Designing a minibinder for a bacterial bS18 acetyltransferase

The target is [ribosomal protein bS18]-alanine N-acetyltransferase, a bacterial enzyme that acetylates the N-terminus of a ribosomal protein.

Target sequence: MARLEQRCFPHDAWSEETFWAELAQRPRRSYWVAVDDARDGGEVVGYAGLDVAGDLADVMTVAVDPRRRGSGLGTRLLETMHGRAEGAGARAVLLEVRADNHGARSLYAGLGYQVVRVRPGYYRSTGSAPPVDALVMRKELVGP

The site is the edge of a beta sheet, together with the helices and loops around it. Facing it is a 76-residue minibinder with three strands and two helices.

Starting binder sequence: SPKFKIVEAAVAVKPIIVNGKPVLLFEVMVFSDSKKAKELAAEVFREEAEKEGKSKGLPVKTIFSLLSLAEKKALQ

Co-folded model of the target and the binder:
């Protein structure tokens, strides 16, 4: 509590509620964290992040614990993001993926993403490995 | 899958000046009725904020609010 108020001018003390109300009105990145709480202690098994700017949304990240691959979690996270982007008025969702990430490419293609740009050698490699292209993929959202 | 709990967060990032130097401020709200799930999610965001700061060559500061779903609804 006190540390939040220190960032907003200590002598102009805002209540914590007022401080968070002001921040809630700003454009925000939306995130989701998948938690498996069937075991003691629980564990994070995936996460995703979305940035909406005007009529475009960008998937900033989507990650699934490799031990949970095939569980449908990646699809569930992406569909959650698509619902948020549609609710915010976005017309399309964009992401970037390594050309050699065939699992992610297949997942995105199955959800309606198409490659719209290739950035040659965008992912530089160290050692003797060649650079890897970035694929910019785009999904159209159903508008009004 | 149905056994996973999805914890939502809202994150705002802005540059601020601390002692004359730029710092990335991450303001993170985490929403769940599960205390454990909120704490696990918050640690993810602490780690992601540090990564973004390193990528941008800036120190970071992160402020967390771990909120109930009722508190989330009250902010809308």
């Amino acid at each position: 509590m006190a540390r939040l108020e220190q960032r907003c001018f200590p002598h102009d003390a805002w209540s914590e509620e007022t401080f968070w109300a002001e921040l809630a009105q700003r454009p925000r990145r939306s995130y989701w964290v998948a938690v498996d709480d069937a075991r003691d202690g629980g564990e994070v098994v995936g996460y995703a992040g979305l940035d909406v700017a005007g009529d475009l949304a960008d998937v900033m990240t989507v990650a699934v614990d490799p031990r949970r691959r095939g569980s449908g979690l990646g699809t569930r996270l992406l569909e959650t993001m698509h619902g948020r982007a549609e609710g915010a008025g976005a017309r399309a969702v964009l992401l970037e993926v390594r050309a050699d990430n065939h699992g992610a490419r297949s997942l995105y293609a199955g959800l309606g993403y198409q490659v719209v740009r290739v950035r040659p050698g965008y992912y530089r490699s160290t050692g003797s490995a060649p650079p890897v292209d970035a694929l910019v993929m785009r999904k159209e959202l159903v508008g009004p | 899958s149905p056994k996973f709990k999805i914890v939502e967060a809202a994150v705002a990032v802005k540059p601020i000046i601390v002692n004359g130097k730029p710092v990335l401020l991450f303001e993170v709200m985490v929403f769940s009725d599960s205390k454990k799930a909120k704490e696990l999610a918050a640690e993810v965001f602490r780690e992601e904020a540090e990564k973004e700061g390193k990528s941008k060559g800036l120190p970071v500061k992160t402020i967390f609010s771990l909120l109930s779903l009722a508190e989330k609804k009250a902010l809308q």

In the starting design, the binder's first strand pairs with the target's sheet: binder K5, V7, A9 and V11 form backbone hydrogen bonds with target V35, V33, Y31 and R29, respectively. The binder's first helix lies across target Y31, V33, V35, V44 and Y47. However plausible they look, all structures and binding effects here are computed predictions, not measurements.

Each candidate makes a single change to the incumbent, the best-ranked binder so far, and is compared with it.

1. Q: Would you expect E27->M to help this binder engage the target? A: Yes, it is predicted to help. On the binder's second strand, E27 has no lasting partner on the target, whereas methionine settles against the rings of target F19 and W20. Binder A10 also gains contact with target L23 and P27, and binder A12 with L23. A flexible, nonpolar side chain probably suits this hydrophobic patch better than a carboxylate, which is costly to take out of water. This candidate becomes the incumbent.

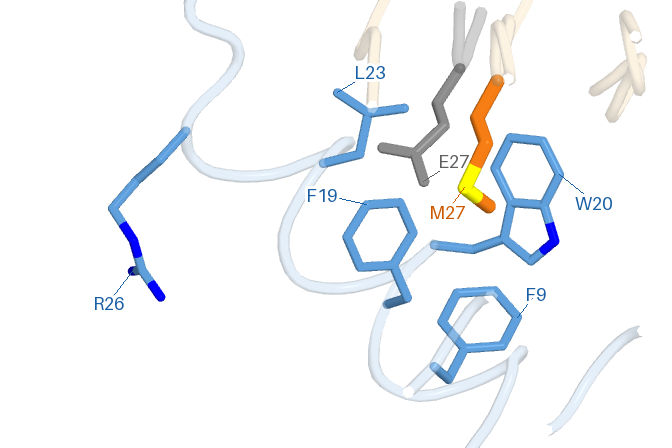
E27->M, with the old side chain in gray, the new one in orange, and target F9, F19, W20, L23 and R26 in blue. Only one of the repeated predictions is pictured each time, with dashes for its possible hydrogen bonds; the text goes by what most predictions agree on, which may be fewer bonds.

2. Q: Quick sanity check on F45->I: gain, loss, or wash? A: A predicted gain. On the binder's first helix, F45 rests on target Y31 and V33. Isoleucine keeps only the contact with Y31, and binder E48 now leans on that tyrosine too. A more compact side chain may let the helix sit more comfortably against the sheet. The incumbent now carries both M27 and I45.

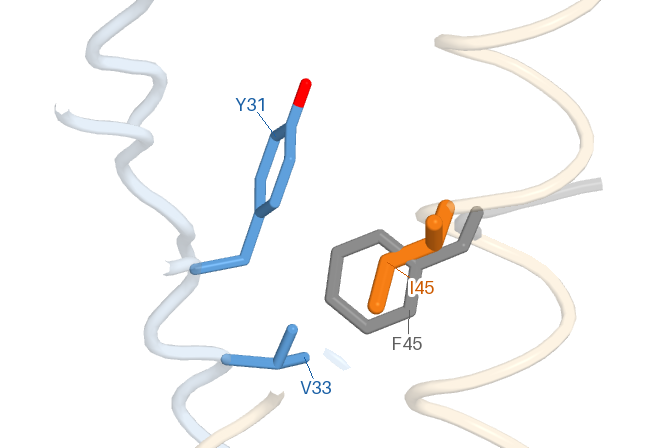
F45->I beside target Y31 and V33.

3. Q: How is predicted binding affected by F26->L? A: It isn't, really. Either side chain at this second-strand position only grazes target R29, so the ring seems to contribute little to the interface. Binder S65 loses its contact with target W20 at no evident cost. The incumbent stays.

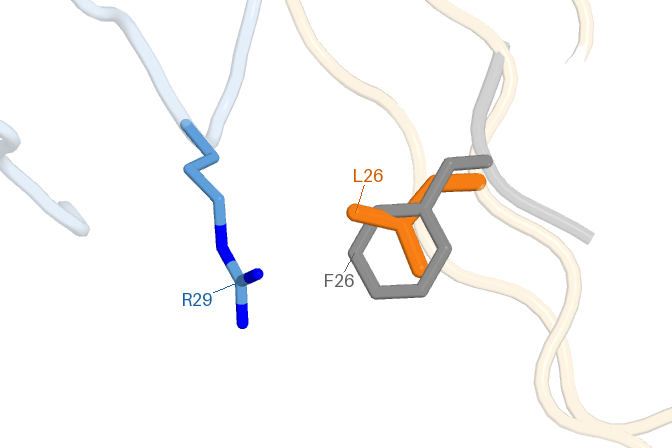
F26->L near target R29.

4. Q: What happens to predicted affinity with V44->I in the binder? A: It holds steady. From the first helix, valine and isoleucine both meet target V33, V44 and Y47, a patch that apparently accommodates the extra carbon without rewarding it. Elsewhere, binder F31 reaches target A24 and binder L75 reaches target A21, while binder S65 leaves target W20. The change is not kept.

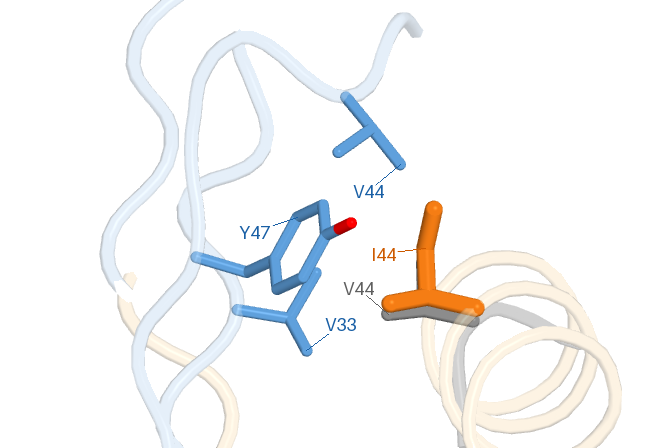
Binder V44->I with target V33, V44 and Y47.

5. Q: Would you expect T62->N to help the binder engage? A: No, predicted engagement seems unaffected. Neither threonine nor asparagine at this third-strand position keeps in touch with the target, which may be why exchanging these polar residues matters so little. Binder L25 picks up a contact with target C8, but the incumbent stands.

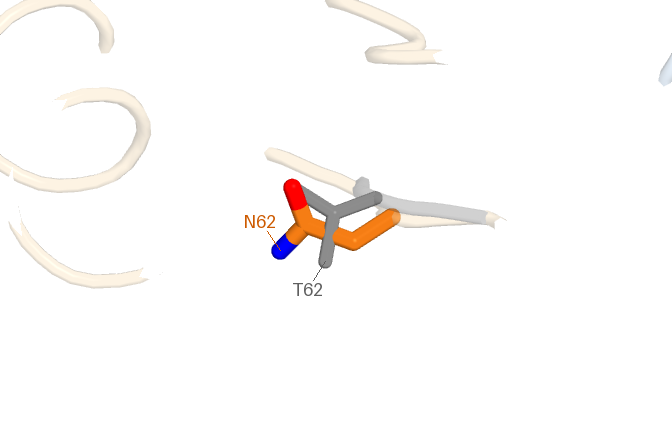
T62->N, with no target residue close enough to be drawn.

6. Q: Is K36->T a gain, a loss, or a wash? A: A wash, by prediction. On the binder's first helix, lysine lies against target G41, while the shorter threonine only brushes G41 and G42. New contacts join binder L25, L40 and K61 to target C8, V35 and L4, respectively. Either these offset the looser fit at the glycine loop, or the lysine adds little to begin with. The incumbent keeps K36.

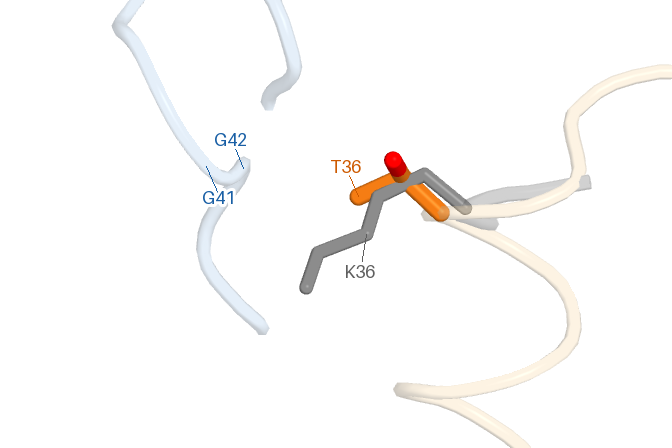
K36->T next to target G41 and G42.

7. Q: How is modelled binding affected by L40->F? A: Hardly at all. Binder L40, on the first helix, touches target G42 and E43. The larger ring spreads over target V35, G41, G42 and V44, but leaves E43, and binder K36 loses its contact with G41. The added bulk appears to redistribute the packing around this loop without improving it, and L40 stays.

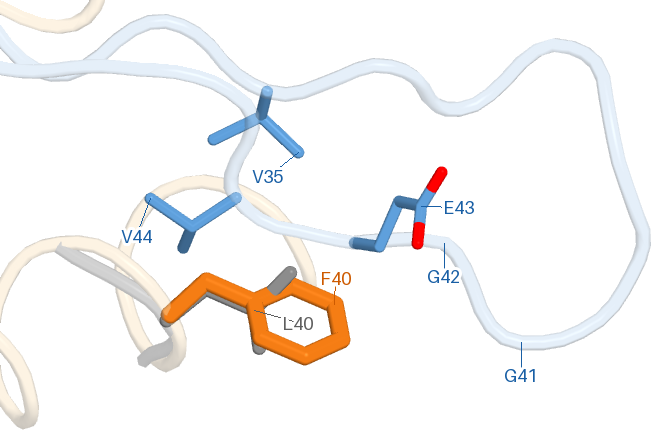
L40->F among target V35, G41, G42, E43 and V44.

8. Q: How would you describe predicted affinity after L40->V? A: It holds steady. Valine gives up target G42 and E43 for target V44, and binder I6 loses contact with target R76. With valine, leucine and phenylalanine all ranking alike, binder position 40 seems to accept nonpolar side chains of quite different sizes. The incumbent is unchanged.

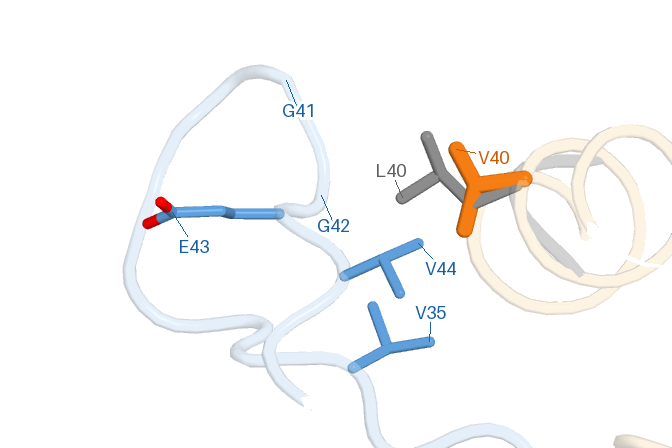
L40->V with target V35, G41, G42, E43 and V44.

9. Q: Should F26->V help this binder engage the target? A: No, engagement is predicted to stay about the same. The glancing contact between binder F26 and target R29 disappears with valine. Taken with the leucine result, this suggests that the interface depends little on the size of this side chain. The incumbent keeps F26.

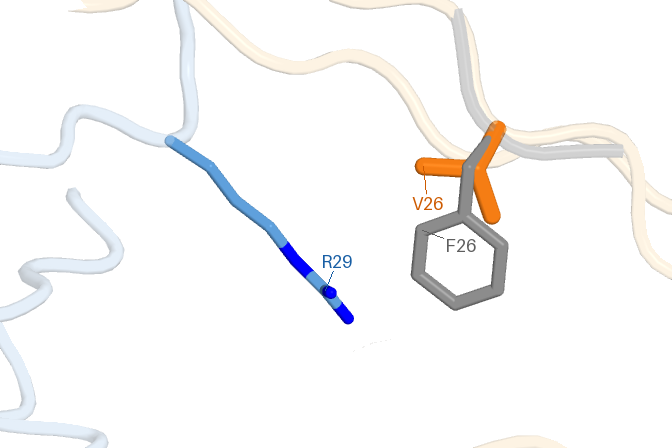
F26->V alongside target R29.

10. Q: A quick check on I17->V: gain, loss, or wash? A: A predicted wash. Binder I17, on the first strand, has no consistent contact with the target, and valine only skims target R7. Trimming a carbon at the fringe of the interface probably alters little buried surface. The change is set aside.

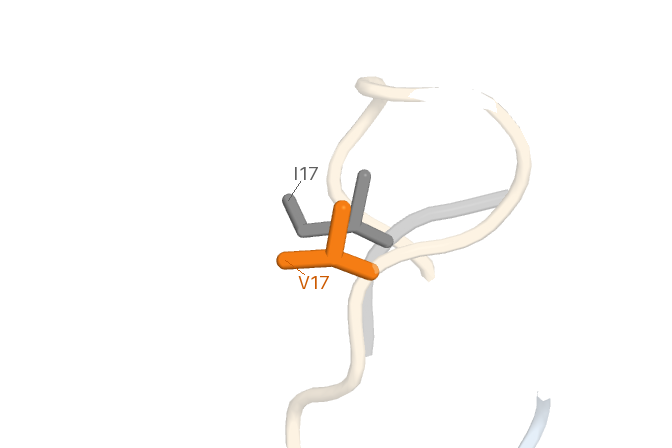
I17->V, shown with no target residue within drawing distance.

11. Q: How does V18->M affect predicted binding? A: It doesn't, to speak of. Valine at this first-strand position has no regular target partner, and even the longer methionine just brushes target Q6. Binder L40 gains contact with target V35 and binder L75 makes a backbone hydrogen bond to target Q25, while binder F4 leaves target V45. Unlike M27, this methionine seems to find no hydrophobic patch to cover. The incumbent stays.

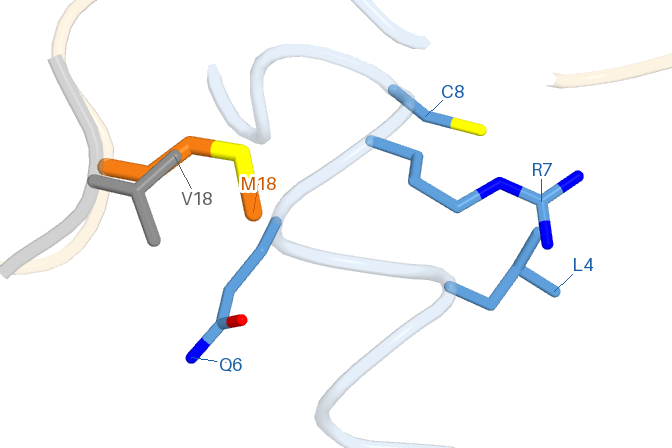
V18->M near target L4, Q6, R7 and C8.

12. Q: What does A9->S do to predicted affinity? A: It leaves it level. Serine preserves the first strand's backbone hydrogen bond with target Y31 and also nestles against that residue. Binder K14 gains a hydrogen bond to the backbone of target C8, binder L25 and L40 meet target C8 and V35, respectively, and binder S65 parts from target W20. Strand pairing uses main-chain atoms, which may explain why either small residue serves. A9 is retained.

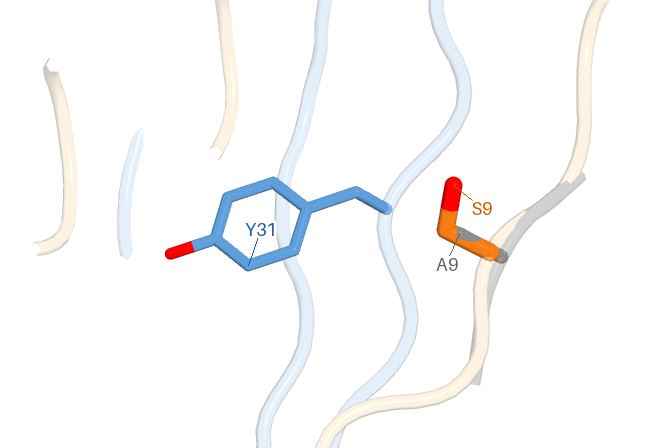
A9->S beside target Y31.

13. Q: Would you expect S65->M to improve engagement? A: No, modelled engagement seems unaffected. Binder S65, on the third strand, already touches target W20, and methionine does the same. Binder L75 gains a backbone hydrogen bond to target Q25, while binder K5 stops packing against target D37. Methionine often suits an aromatic neighbour, and the contacts do not explain why it brings no benefit here. The incumbent stands.

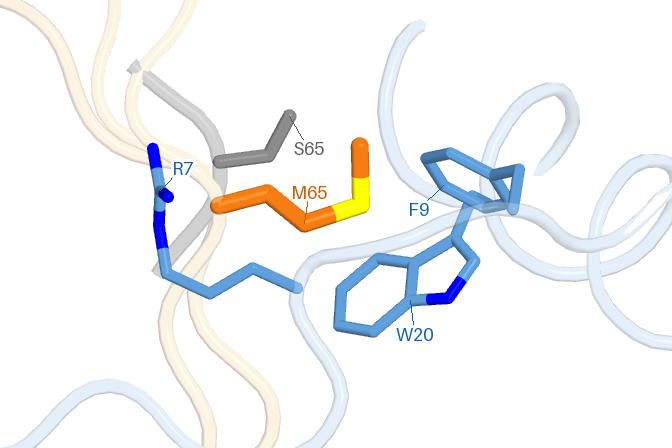
S65->M with target R7, F9 and W20.

14. Q: Gain, loss, or wash for E8->W? A: The prediction is a wash. On the binder's first strand, E8 lies against target W32 and forms a salt bridge with target R84. Tryptophan gives up the bridge, keeps W32, and adds contact with target P27 and S30, including a hydrogen bond to S30. Binder L75 again bonds through its backbone to target Q25, and binder K5 loses its packing with target D37. The broader surface may roughly repay the lost charge pair. E8 stays.

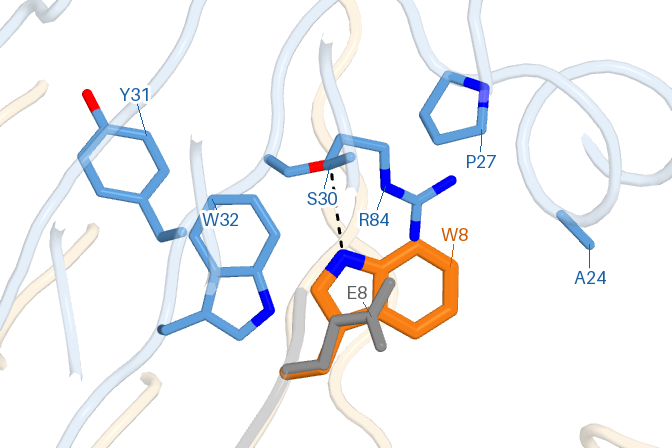
E8->W among target P27, S30, W32 and R84.

15. Q: How is predicted binding affected by A41->L? A: Negatively. Alanine and leucine both meet target V33 from the binder's first helix, but the surroundings shift. Binder A37 and L40 lose target V35 and G42, respectively, and the salt bridge from binder E8 to target R84 breaks. In exchange, binder V7 meets target V33, binder L40 meets V35, and binder F4 makes a backbone hydrogen bond to target R76. Leucine is probably too bulky for the space between helix and sheet, and so displaces its neighbours. The incumbent keeps A41.

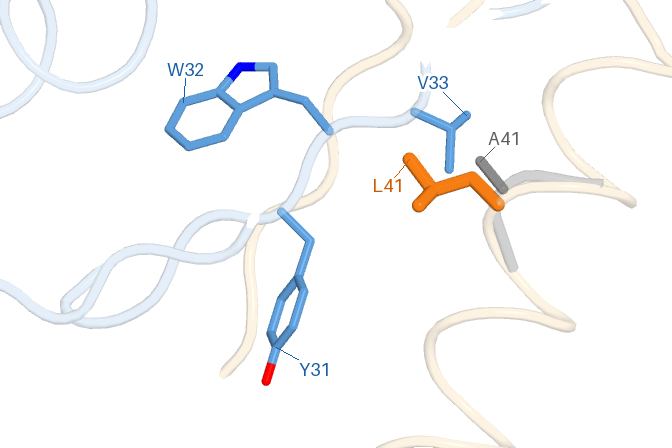
A41->L facing target Y31, W32 and V33.

16. Q: What becomes of predicted affinity with I63->K? A: It holds steady. Binder I63, on the third strand, rests against target W20, whereas lysine forms a salt bridge with target E16 instead. A nonpolar contact and a charge pair appear to be an even trade here, perhaps because water competes for the charged groups. The change is not carried forward.

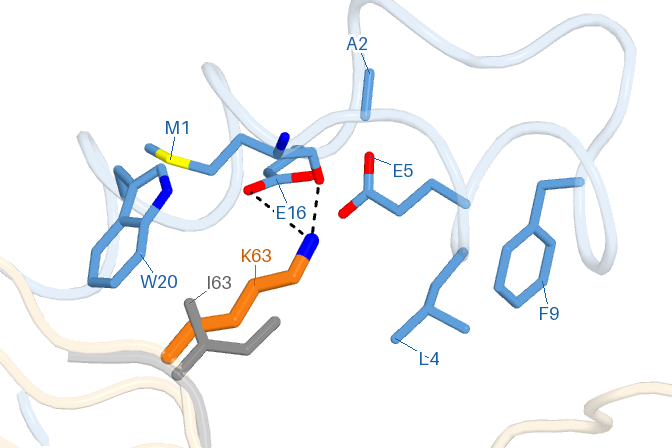
I63->K with nearby target residues including F9, E16 and W20.

17. Q: Would you expect I45->V to help the binder engage the target? A: No, predicted engagement is much the same. Valine holds the contact with target Y31, and binder L40 gains one with target V35. Valine and isoleucine are both compact and beta-branched, so the result fits the idea that this helix position prefers something smaller than phenylalanine. I45 remains in the incumbent.

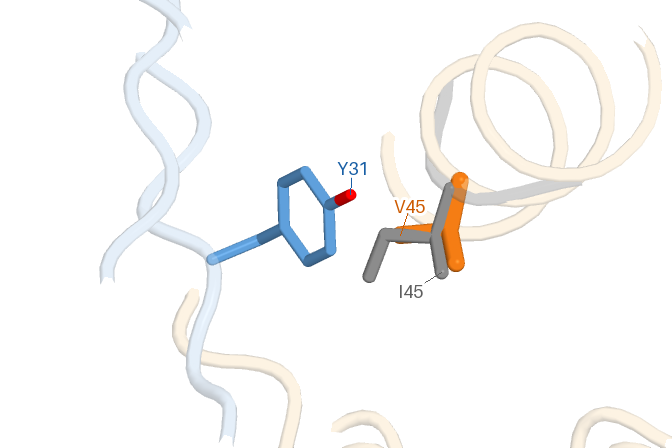
I45->V against target Y31.

18. Q: Quick sanity check on L75->I: gain, loss, or wash? A: A computed wash. On the binder's second helix, both isomers sit against target A24. The small methyl side chain of that alanine probably does little to distinguish their shapes. The incumbent keeps L75.

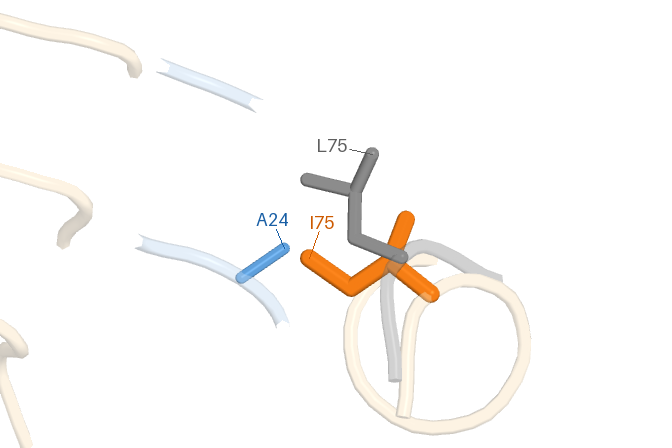
L75->I next to target A24.

19. Q: How is modelled binding affected by V28->L? A: It isn't, really. Both residues at this second-strand position make only marginal contact with target W20. On the first helix, binder I45 gains contact with target V33 as binder V44 loses it, so that spot appears to stay covered either way. The incumbent stays.

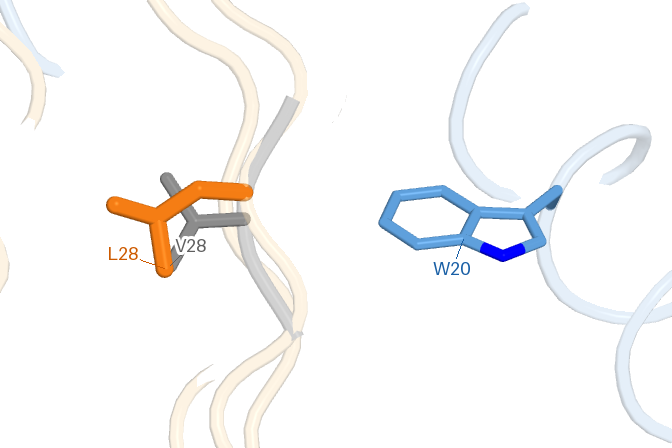
V28->L near target W20.

The best design overall is candidate 2, which carries E27->M and F45->I. Its predicted binding ranks far above that of the starting design, and its interface is modelled with confidence.

Final binder sequence: SPKFKIVEAAVAVKPIIVNGKPVLLFMVMVFSDSKKAKELAAEVIREEAEKEGKSKGLPVKTIFSLLSLAEKKALQ

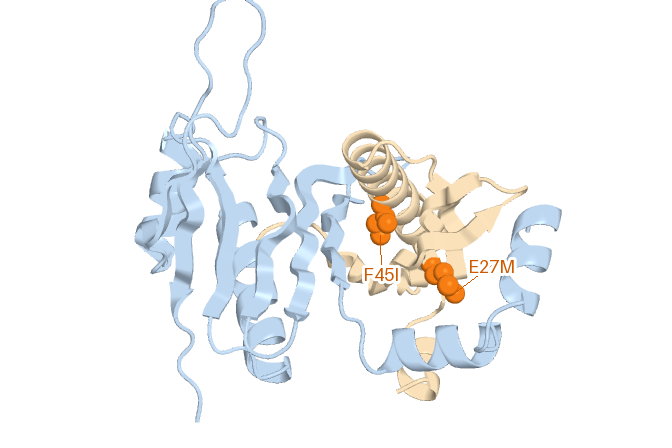
The whole final complex, with the target in pale blue, the binder in pale orange, and the changed side chains M27 and I45 as orange spheres.

For this target, the predictions favor a binder that extends the sheet and covers the nonpolar surfaces beside it. Binder K5, V7, A9 and V11 supply the backbone pairing with target R29 through V35, and either alanine or serine serves at position 9. Binder F4 and I6 add nonpolar contacts, including those with target L73 and W32, respectively. Salt bridges link binder K5, E8 and E52 to target D37, R84 and R29, although the one at position 8 can be traded for tryptophan packing.

Over the target helix bearing F19, W20, L23 and A24, the predictions favor nonpolar methionine over charged glutamate at binder position 27, with A10, A12 and M29 covering the same patch. Along the binder's first helix they favor modest size: alanine at 41 against target V33, isoleucine or valine at 45 against target Y31, and either of those at 44 against target V33, V44 and Y47.

The choices to avoid, by prediction, are glutamate at binder position 27 and extra bulk where the helix meets the sheet, such as leucine at 41 or phenylalanine at 45. Binder positions 17, 18, 26, 28, 36, 40, 62, 63, 65 and 75 tolerate the changes tried without a predicted gain, even when new contacts appear. What this target seems to want is a paired strand, nonpolar cover for F19 and W20, and compact side chains between the binder's helix and the target's sheet.